The surface this binder covered was a helical stretch and the loop that follows it, on an antibiotic biosynthesis monooxygenase from Euzebyales. It was largely polar and rich in glutamine, with a few hydrophobic side chains among the rest.

The target sequence: MAFGRIVFYPGGTEAQYQAVIDEIGPAFSDVPERIFHTAGASDGGWLMVIIWTSKEAFQRWAQEHIVPAHQRAGERGWQSQPETTDFETLHVLT

The starting design, an 83-residue minibinder: MIKDVEATFENKVLSLYTKVDKLPKRASDVLDKNSDYFKKLIEENKELLEQYKKAKYIQVVVQGLDENGEEDLGMDLFKKEKN

Modelled complex:
Amino acid sequence: MAFGRIVFYPGGTEAQYQAVIDEIGPAFSDVPERIFHTAGASDGGWLMVIIWTSKEAFQRWAQEHIVPAHQRAGERGWQSQPETTDFETLHVLT
Amino acid sequence: MIKDVEATFENKVLSLYTKVDKLPKRASDVLDKNSDYFKKLIEENKELLEQYKKAKYIQVVVQGLDENGEEDLGMDLFKKEKN
């Protein structure tokens, strides 16, 4: 079983998402513990669904890469608190 | 219970790192539930006070136990309230 998280940023935009991804840089790619990542505009905000091999793997990666990326992006990044839902996934088809 | 607050500041984002016994549902709840503690900490530290004054955003990074008793990490980023 794998760890899933739905993240929604009310009012979030593609530009804000891209700014944060840009500041993560090369670390965003080739992450063995990432199973699935998708993101897009939804309902006046930005919706993401992630699936990782474990919650601990995601949290370590997020602390190492996402936290500093938010700082580096500054005003270019997110302007609101995300709404999150965690789930345990049995079945992933891509 | 808050333990050991650390801070970093870059690009108008003040990041506060702390540990608690049990993670709240939202990492930012640590600030609300401990507002007097954080207010005093900021006021008593000149560098932190200057960073707080300059900050447009607060990022809270909290380590603690989840509802299952396992170590977990929470984070929230939001605009600082104007004073």

All the structures and binding effects here came from computing and assessing modelled interfaces, and none was measured.

The binder met the target mainly with a four-stranded sheet. Its first three strands reached the target's helical V67, H70 and Q71, while the fourth ran from the target's Q59 to Q81 in the loop. Each variant was built on the baseline, the best design so far, and compared with it.

The first variant was R26->Q/L77->T. The binder's R26 had grazed the target's P82, and L77, on the fourth strand, had rested against H70. By the model's reckoning, this was a weaker binder than the baseline. Q26 only brushed the target's Q81, and T77 made glancing contact with H70 and the loop. Threonine was probably too short to cover the histidine ring, though both changes could have contributed.

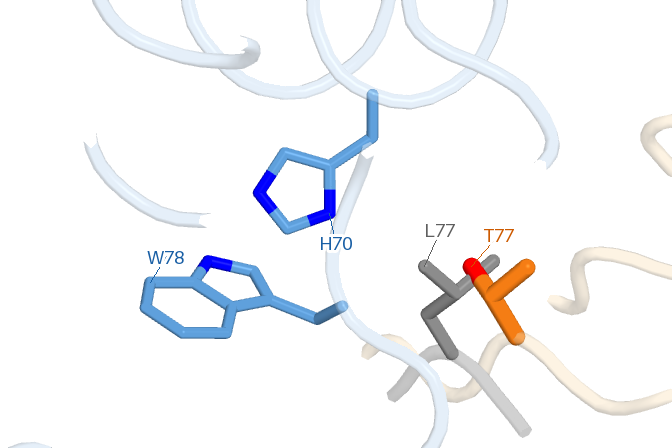
L77->T beside the target's H70 and W78, with the old side chain gray, the new one orange and target residues blue. Throughout, dashed lines are the polar contacts of just the one model drawn; the discussion ignores those that don't recur across predictions.

V13->S/L73->H replaced a second-strand valine lying against the target's Q71 and a leucine lying across the target's Q59 and Q63. With these changes, predicted affinity slipped. The complex could not be modelled reliably, so any cost from making these positions more polar remained conjecture.

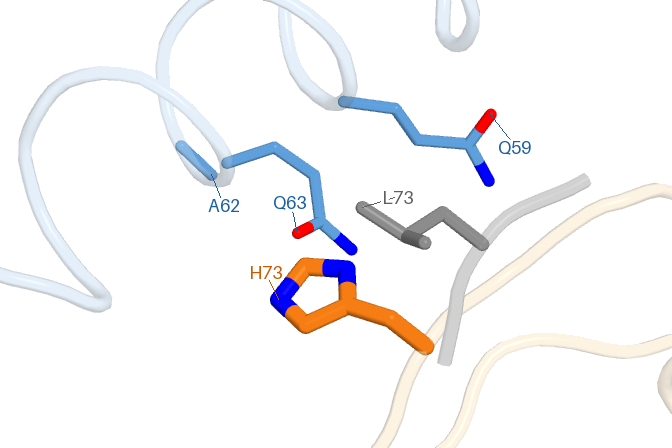
L73->H with the target's Q59, A62 and Q63.

In Y17->L/S28->G, the tyrosine had touched the target's V67, and the serine, in the binder's first helix, had hydrogen-bonded to Q81. When introduced, the pair severely impaired predicted binding. No dependable placement emerged. Glycine may have loosened the helix, or leucine may have supported the sheet less well.

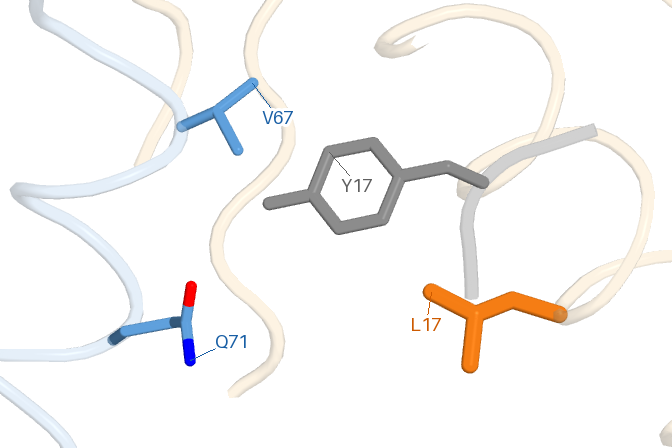
Y17->L, laid onto the earlier design's pose, with the target's V67 and Q71.

K12->R/E71->K altered a loop lysine salt-bridged to the target's E75 and a glutamate with no lasting target contact. The changes were roughly neutral for predicted binding, and the baseline stayed. Neither new residue engaged the target consistently, suggesting that this salt bridge was dispensable.

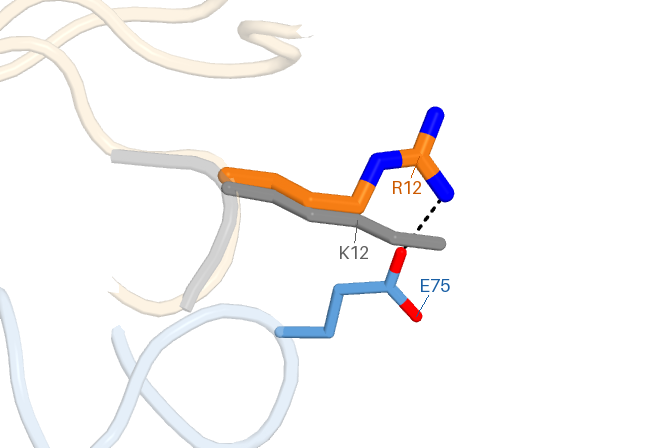
K12->R with the target's E75.

Next came Q59->L/D76->Y. The binder's Q59, on the third strand, had lain against the target's V67 and hydrogen-bonded to its backbone and to H70, while D76 had skimmed Q81 and P82. The model rated this variant a weaker binder than the baseline. Its position on the target was uncertain, but leucine cannot make the glutamine's hydrogen bonds, which was one plausible cost.

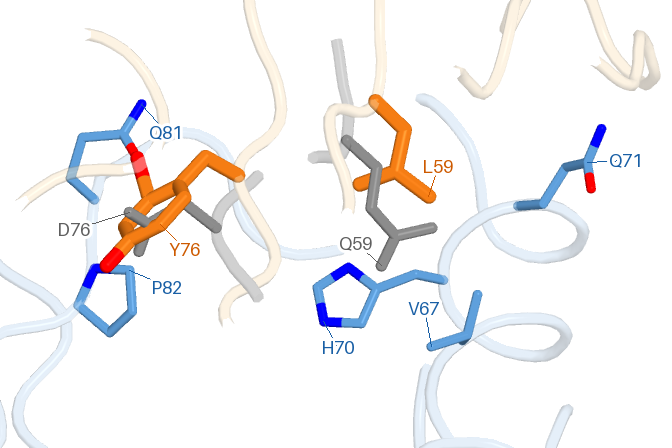
Q59->L/D76->Y with the target's V67, H70, Q71, Q81 and P82.

E10->R/D66->Y removed two acids, E10 lightly touching the target's Q71 and R72, and D66 making no regular contact. Here the computed affinity fell steeply. The model found no convincing arrangement of the complex. An arginine near the target's R72 might have been repelled, although the tyrosine could equally have been responsible.

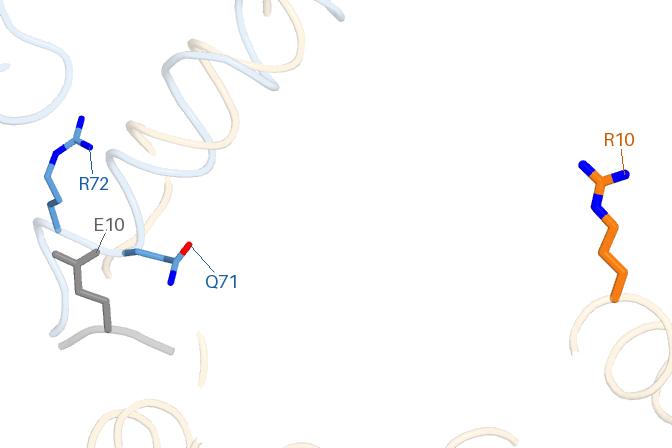
E10->R, laid onto the earlier design's pose, with the target's Q71 and R72.

E10->H/Y57->N changed the same glutamate along with a third-strand tyrosine that had leaned on the target's E75 and Q79 and hydrogen-bonded to the latter. Together they were predicted to impair binding badly. Again the placement was unreliable. Asparagine offers little of a ring's broad surface, but the acid at position 10 had also gone.

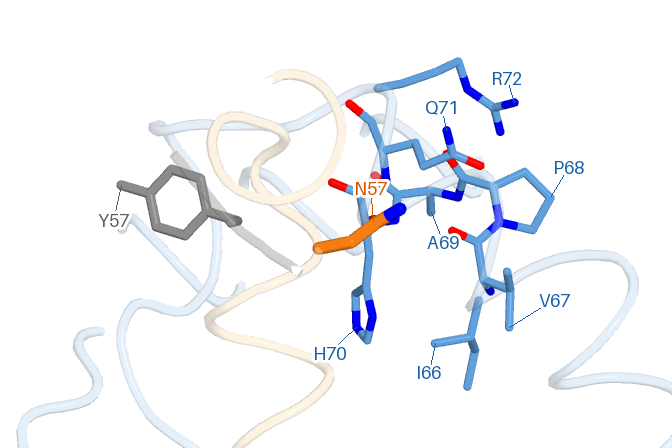
Y57->N, laid onto the earlier design's pose, with the target's I66 through R72.

In Q63->D/M75->L, the binder's Q63 had had no stable partner, while M75, on the fourth strand, had sat against the target's A62 and V67. The changes greatly helped predicted binding, and both entered the baseline. L75 kept the V67 contact, D63 still had no steady partner, and the binder's E10 settled against R72. Leucine, less flexible than methionine, may have suited this hydrophobic patch, but the contacts hardly explained so large a gain.

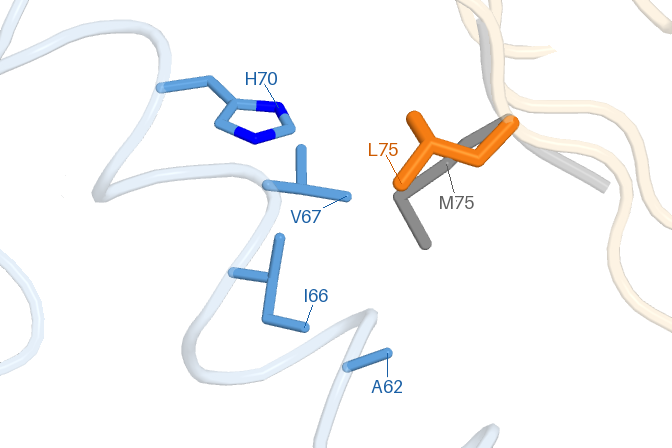
M75->L with the target's A62, I66, V67 and H70.

T18->I/Y57->F paired a threonine that made no persistent target contact with the tyrosine at the target's E75 and Q79. By the model's estimate, this was a stronger binder, and it became the baseline. F57 kept both contacts without the hydrogen bond, so the ring seemed to matter more than its hydroxyl. The binder's L77 also reached W78, and its L73 backbone bonded to the target's Q59. I18 stayed out of the interface, though isoleucine favors strands and may have steadied the sheet.

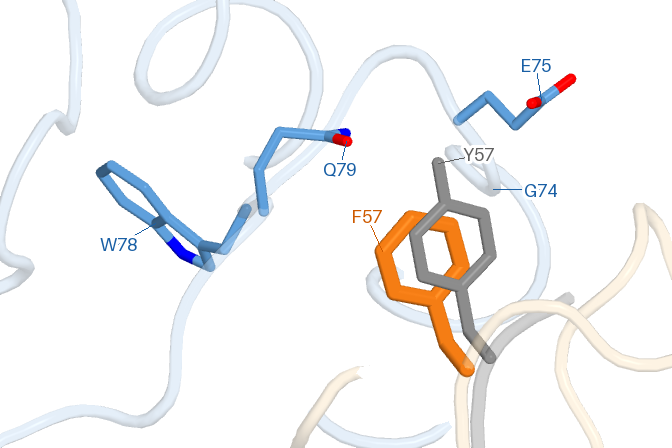
Y57->F with the target's G74, E75, W78 and Q79.

L73->R/L75->I changed two fourth-strand leucines, the first lying on the target's Q59 and Q63 and the second on V67. With this pair, modelled affinity dropped. Yet R73 retained the old contacts and added a hydrogen bond to the target's Q63, while I75 touched both A62 and V67. Those contacts did not explain the decline, though arginine's charge near the target's R60 or isoleucine's different branching might have.

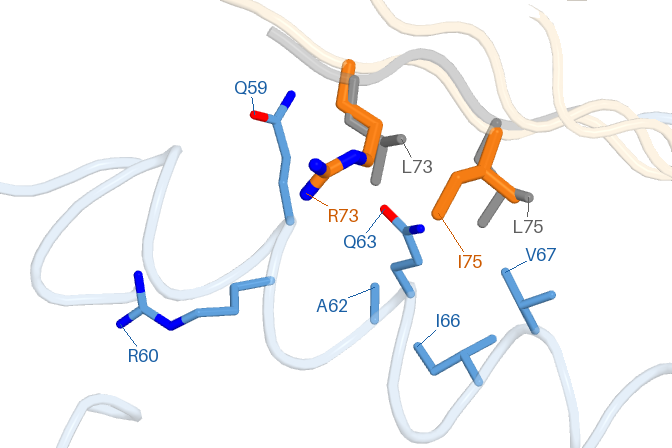
L73->R/L75->I with the target's Q59, R60, A62, Q63, I66 and V67.

E10->D/L73->Q shortened the acid resting on the target's Q71 and again replaced the leucine over the target's Q59 and Q63. These changes had essentially no effect on predicted binding and were not kept. D10 still touched Q71. The binder's Q73 held the backbone bond and traded packing for a hydrogen bond to the target's Q63, apparently an even exchange.

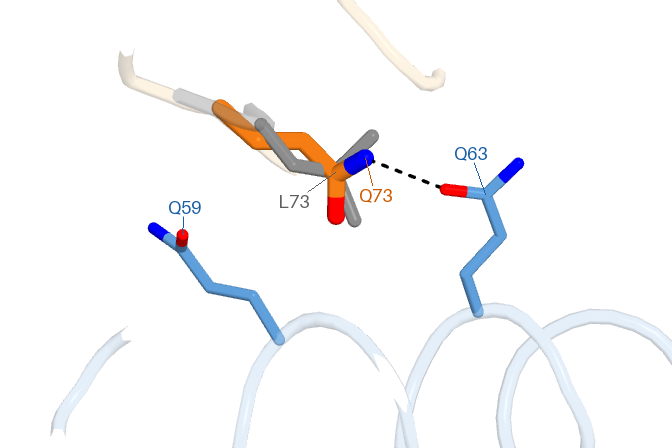
L73->Q with the target's Q59 and Q63.

Q59->R/D63->W altered the glutamine bonded to the target's V67 and H70, and an aspartate now just within reach of the target's Q63. The pair hurt predicted binding heavily. No trustworthy complex resulted, and either bulky newcomer might have crowded the third strand against the helix.

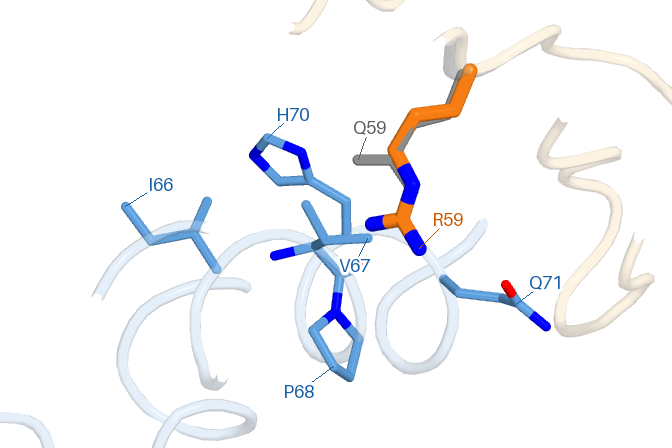
Q59->R, laid onto the earlier design's pose, with the target's I66, V67, P68, H70 and Q71.

In F57->M/L77->M, the phenylalanine had contacted the target's E75 and Q79, and the leucine H70 and W78. As the model judged it, the variant bound more weakly than the baseline. M57 kept the same partners, but M77 exchanged W78 for G74, and the binder's K56 lost its salt bridge to E75. Flexible methionines perhaps held the loop less firmly than a ring and a branched chain had.

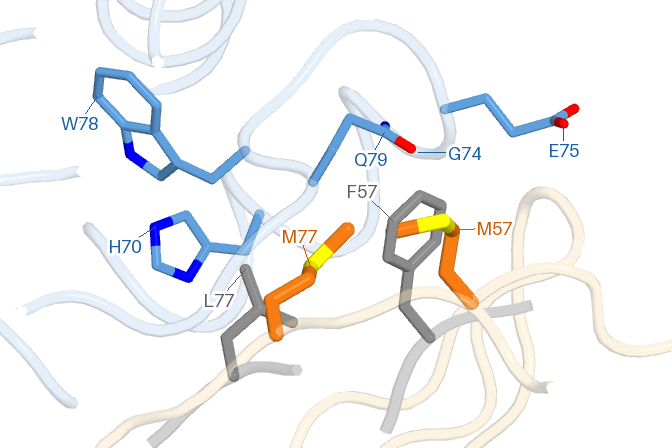
F57->M/L77->M with the target's H70, G74, E75, W78 and Q79.

V62->I/D76->F changed a valine outside the interface and an aspartate that by now touched and hydrogen-bonded to the target's Q81. With these in place, expected affinity declined. I62 found no partner, and F76 lay against Q81 without the bond. New backbone bonds to Q81 formed, but the binder's S28 and F78 lost hold of it, suggesting an unprofitable rearrangement around that glutamine.

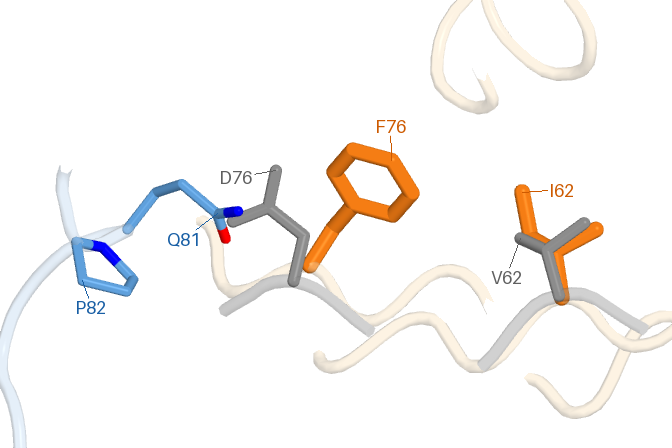
V62->I/D76->F with the target's Q81 and P82.

K12->L/L77->F replaced the lysine paired with the target's E75 and the leucine against H70 and W78. In the model, the changes left binding about where it was, so the baseline stood. L12 touched E75 without a salt bridge, again implying that the charge was optional. F77 kept both aromatic partners, which threonine and methionine had not managed.

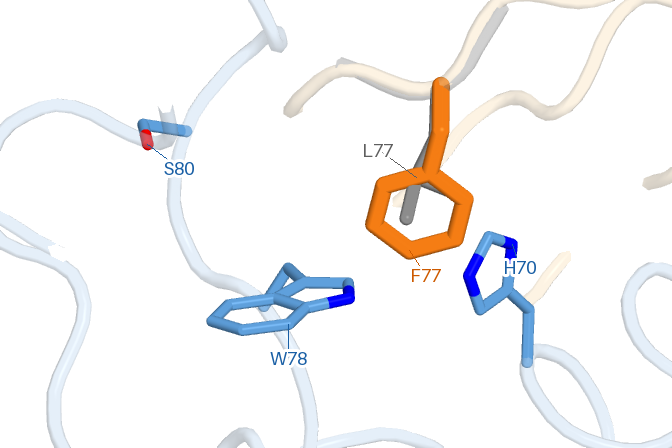
L77->F with the target's H70, W78 and S80.

K56->T/D72->N removed two charges. The binder's K56 had formed a salt bridge with the target's E75, and its D72 another with K55, plus a hydrogen bond to the target's Q59. The changes were very damaging to predicted binding. T56 lost touch with the target, and N72 only grazed its E56 and Q59. Releasing salt bridges at both ends of the site was the likely cause, though their shares could not be separated.

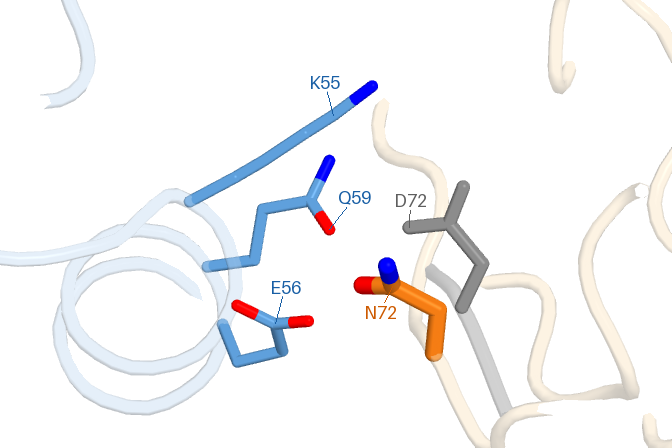
D72->N with the target's K55, E56 and Q59.

S28->R/L77->M changed the serine bonded to the target's Q81 and the leucine on H70 and W78. By the model's reckoning, this was a much weaker binder than the baseline. R28 lay against Q81 without a hydrogen bond, and M77 again let go of W78. That recurring loss pointed to methionine as a poor fit, although arginine may have added to the penalty.

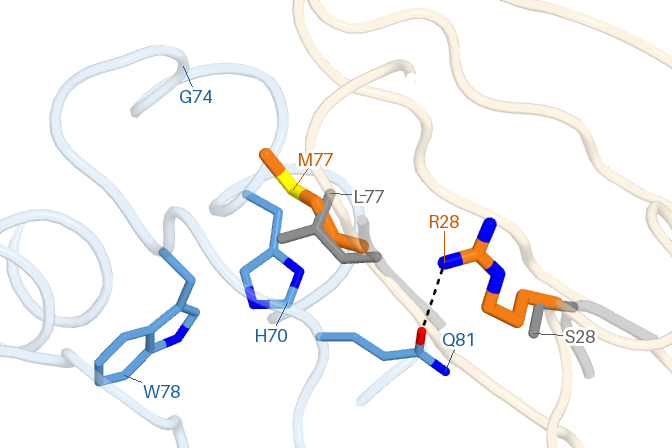
S28->R/L77->M with the target's H70, G74, W78 and Q81.

In Q59->T/F78->N, the glutamine had bonded to the target's V67 and H70, and the phenylalanine had rested on Q81. Here predicted affinity dropped sharply. T59 still touched V67 but made neither hydrogen bond. N78 bonded to the target's H70 and the backbone of W78 and S80, while the binder's L77 lost W78. The new polar contacts apparently could not repay what had been surrendered.

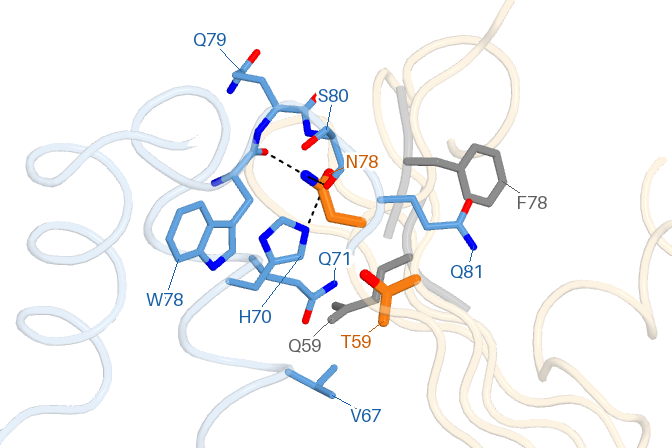
Q59->T/F78->N with the target's V67, H70, Q71, W78, Q79, S80 and Q81.

Q59->Y/L73->I changed that same glutamine and the leucine across the target's Q59 and Q63. When introduced, the pair improved predicted binding and became the baseline. Y59 lay against both V67 and H70 and preserved a hydrogen bond to the histidine, while I73 extended its contacts to the target's R60. The binder shifted, gaining contacts with Q71, R72 and G74 and giving up those of its Y17 and S28. Tyrosine's combination of ring and hydroxyl plausibly suited H70, though isoleucine or the shift could share the credit.

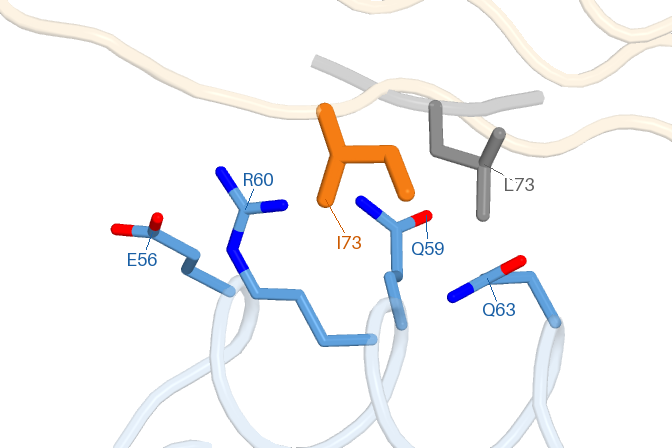
L73->I with the target's E56, Q59, R60 and Q63.

That design was the best of the run. It carried T18->I/Y57->F/Q59->Y/Q63->D/L73->I/M75->L, had a confidently modelled interface, and was predicted to bind far better than the start.

Its sequence: MIKDVEATFENKVLSLYIKVDKLPKRASDVLDKNSDYFKKLIEENKELLEQYKKAKFIYVVVDGLDENGEEDIGLDLFKKEKN

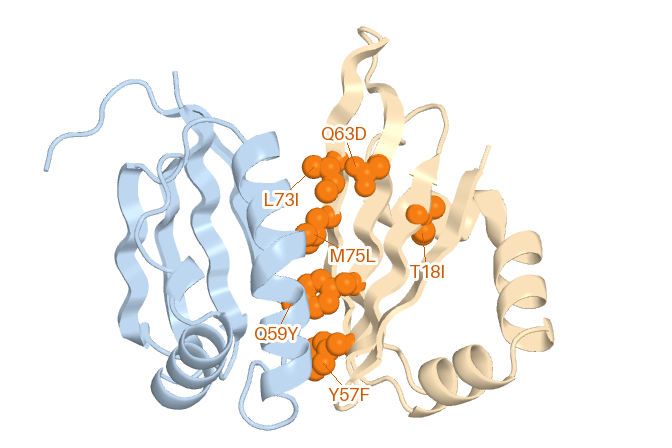
The whole final complex, with the target pale blue, the binder pale orange and side chains that differ from the start as orange spheres.

Because changes always came in pairs, the lessons for single positions remained inferences. The predictions favored aromatic rings on the binder's third strand: phenylalanine at 57, against the target's H70 and loop, and tyrosine at 59, covering V67 while bonding to H70. Along the fourth strand they favored isoleucine at 73 and leucine at 75 against the helix, with leucine or phenylalanine at 77.

Around this center, the preferred design kept T8, N11 and V13 at the target's Q71, an acid at 10 near R72, and an aspartate at 63, which ended up salt-bridged to the target's R60. The charge at binder position 12 looked expendable. K56 and D72 seemed safer left alone, although both had changed partners by the end, with D72 close to the like charge of the target's E56.

The predictions went against variants with leucine, threonine or arginine at binder position 59, asparagine or methionine at 57, threonine or methionine at 77, and histidine or arginine at 10 or 73. Those with a ring at 76 or a replacement for S28 also fared poorly. Overall they favored well-fitted hydrophobic side chains along the target's helix and loop, with polar contacts around them, and extra hydrogen bonds alone were no assurance of stronger predicted binding.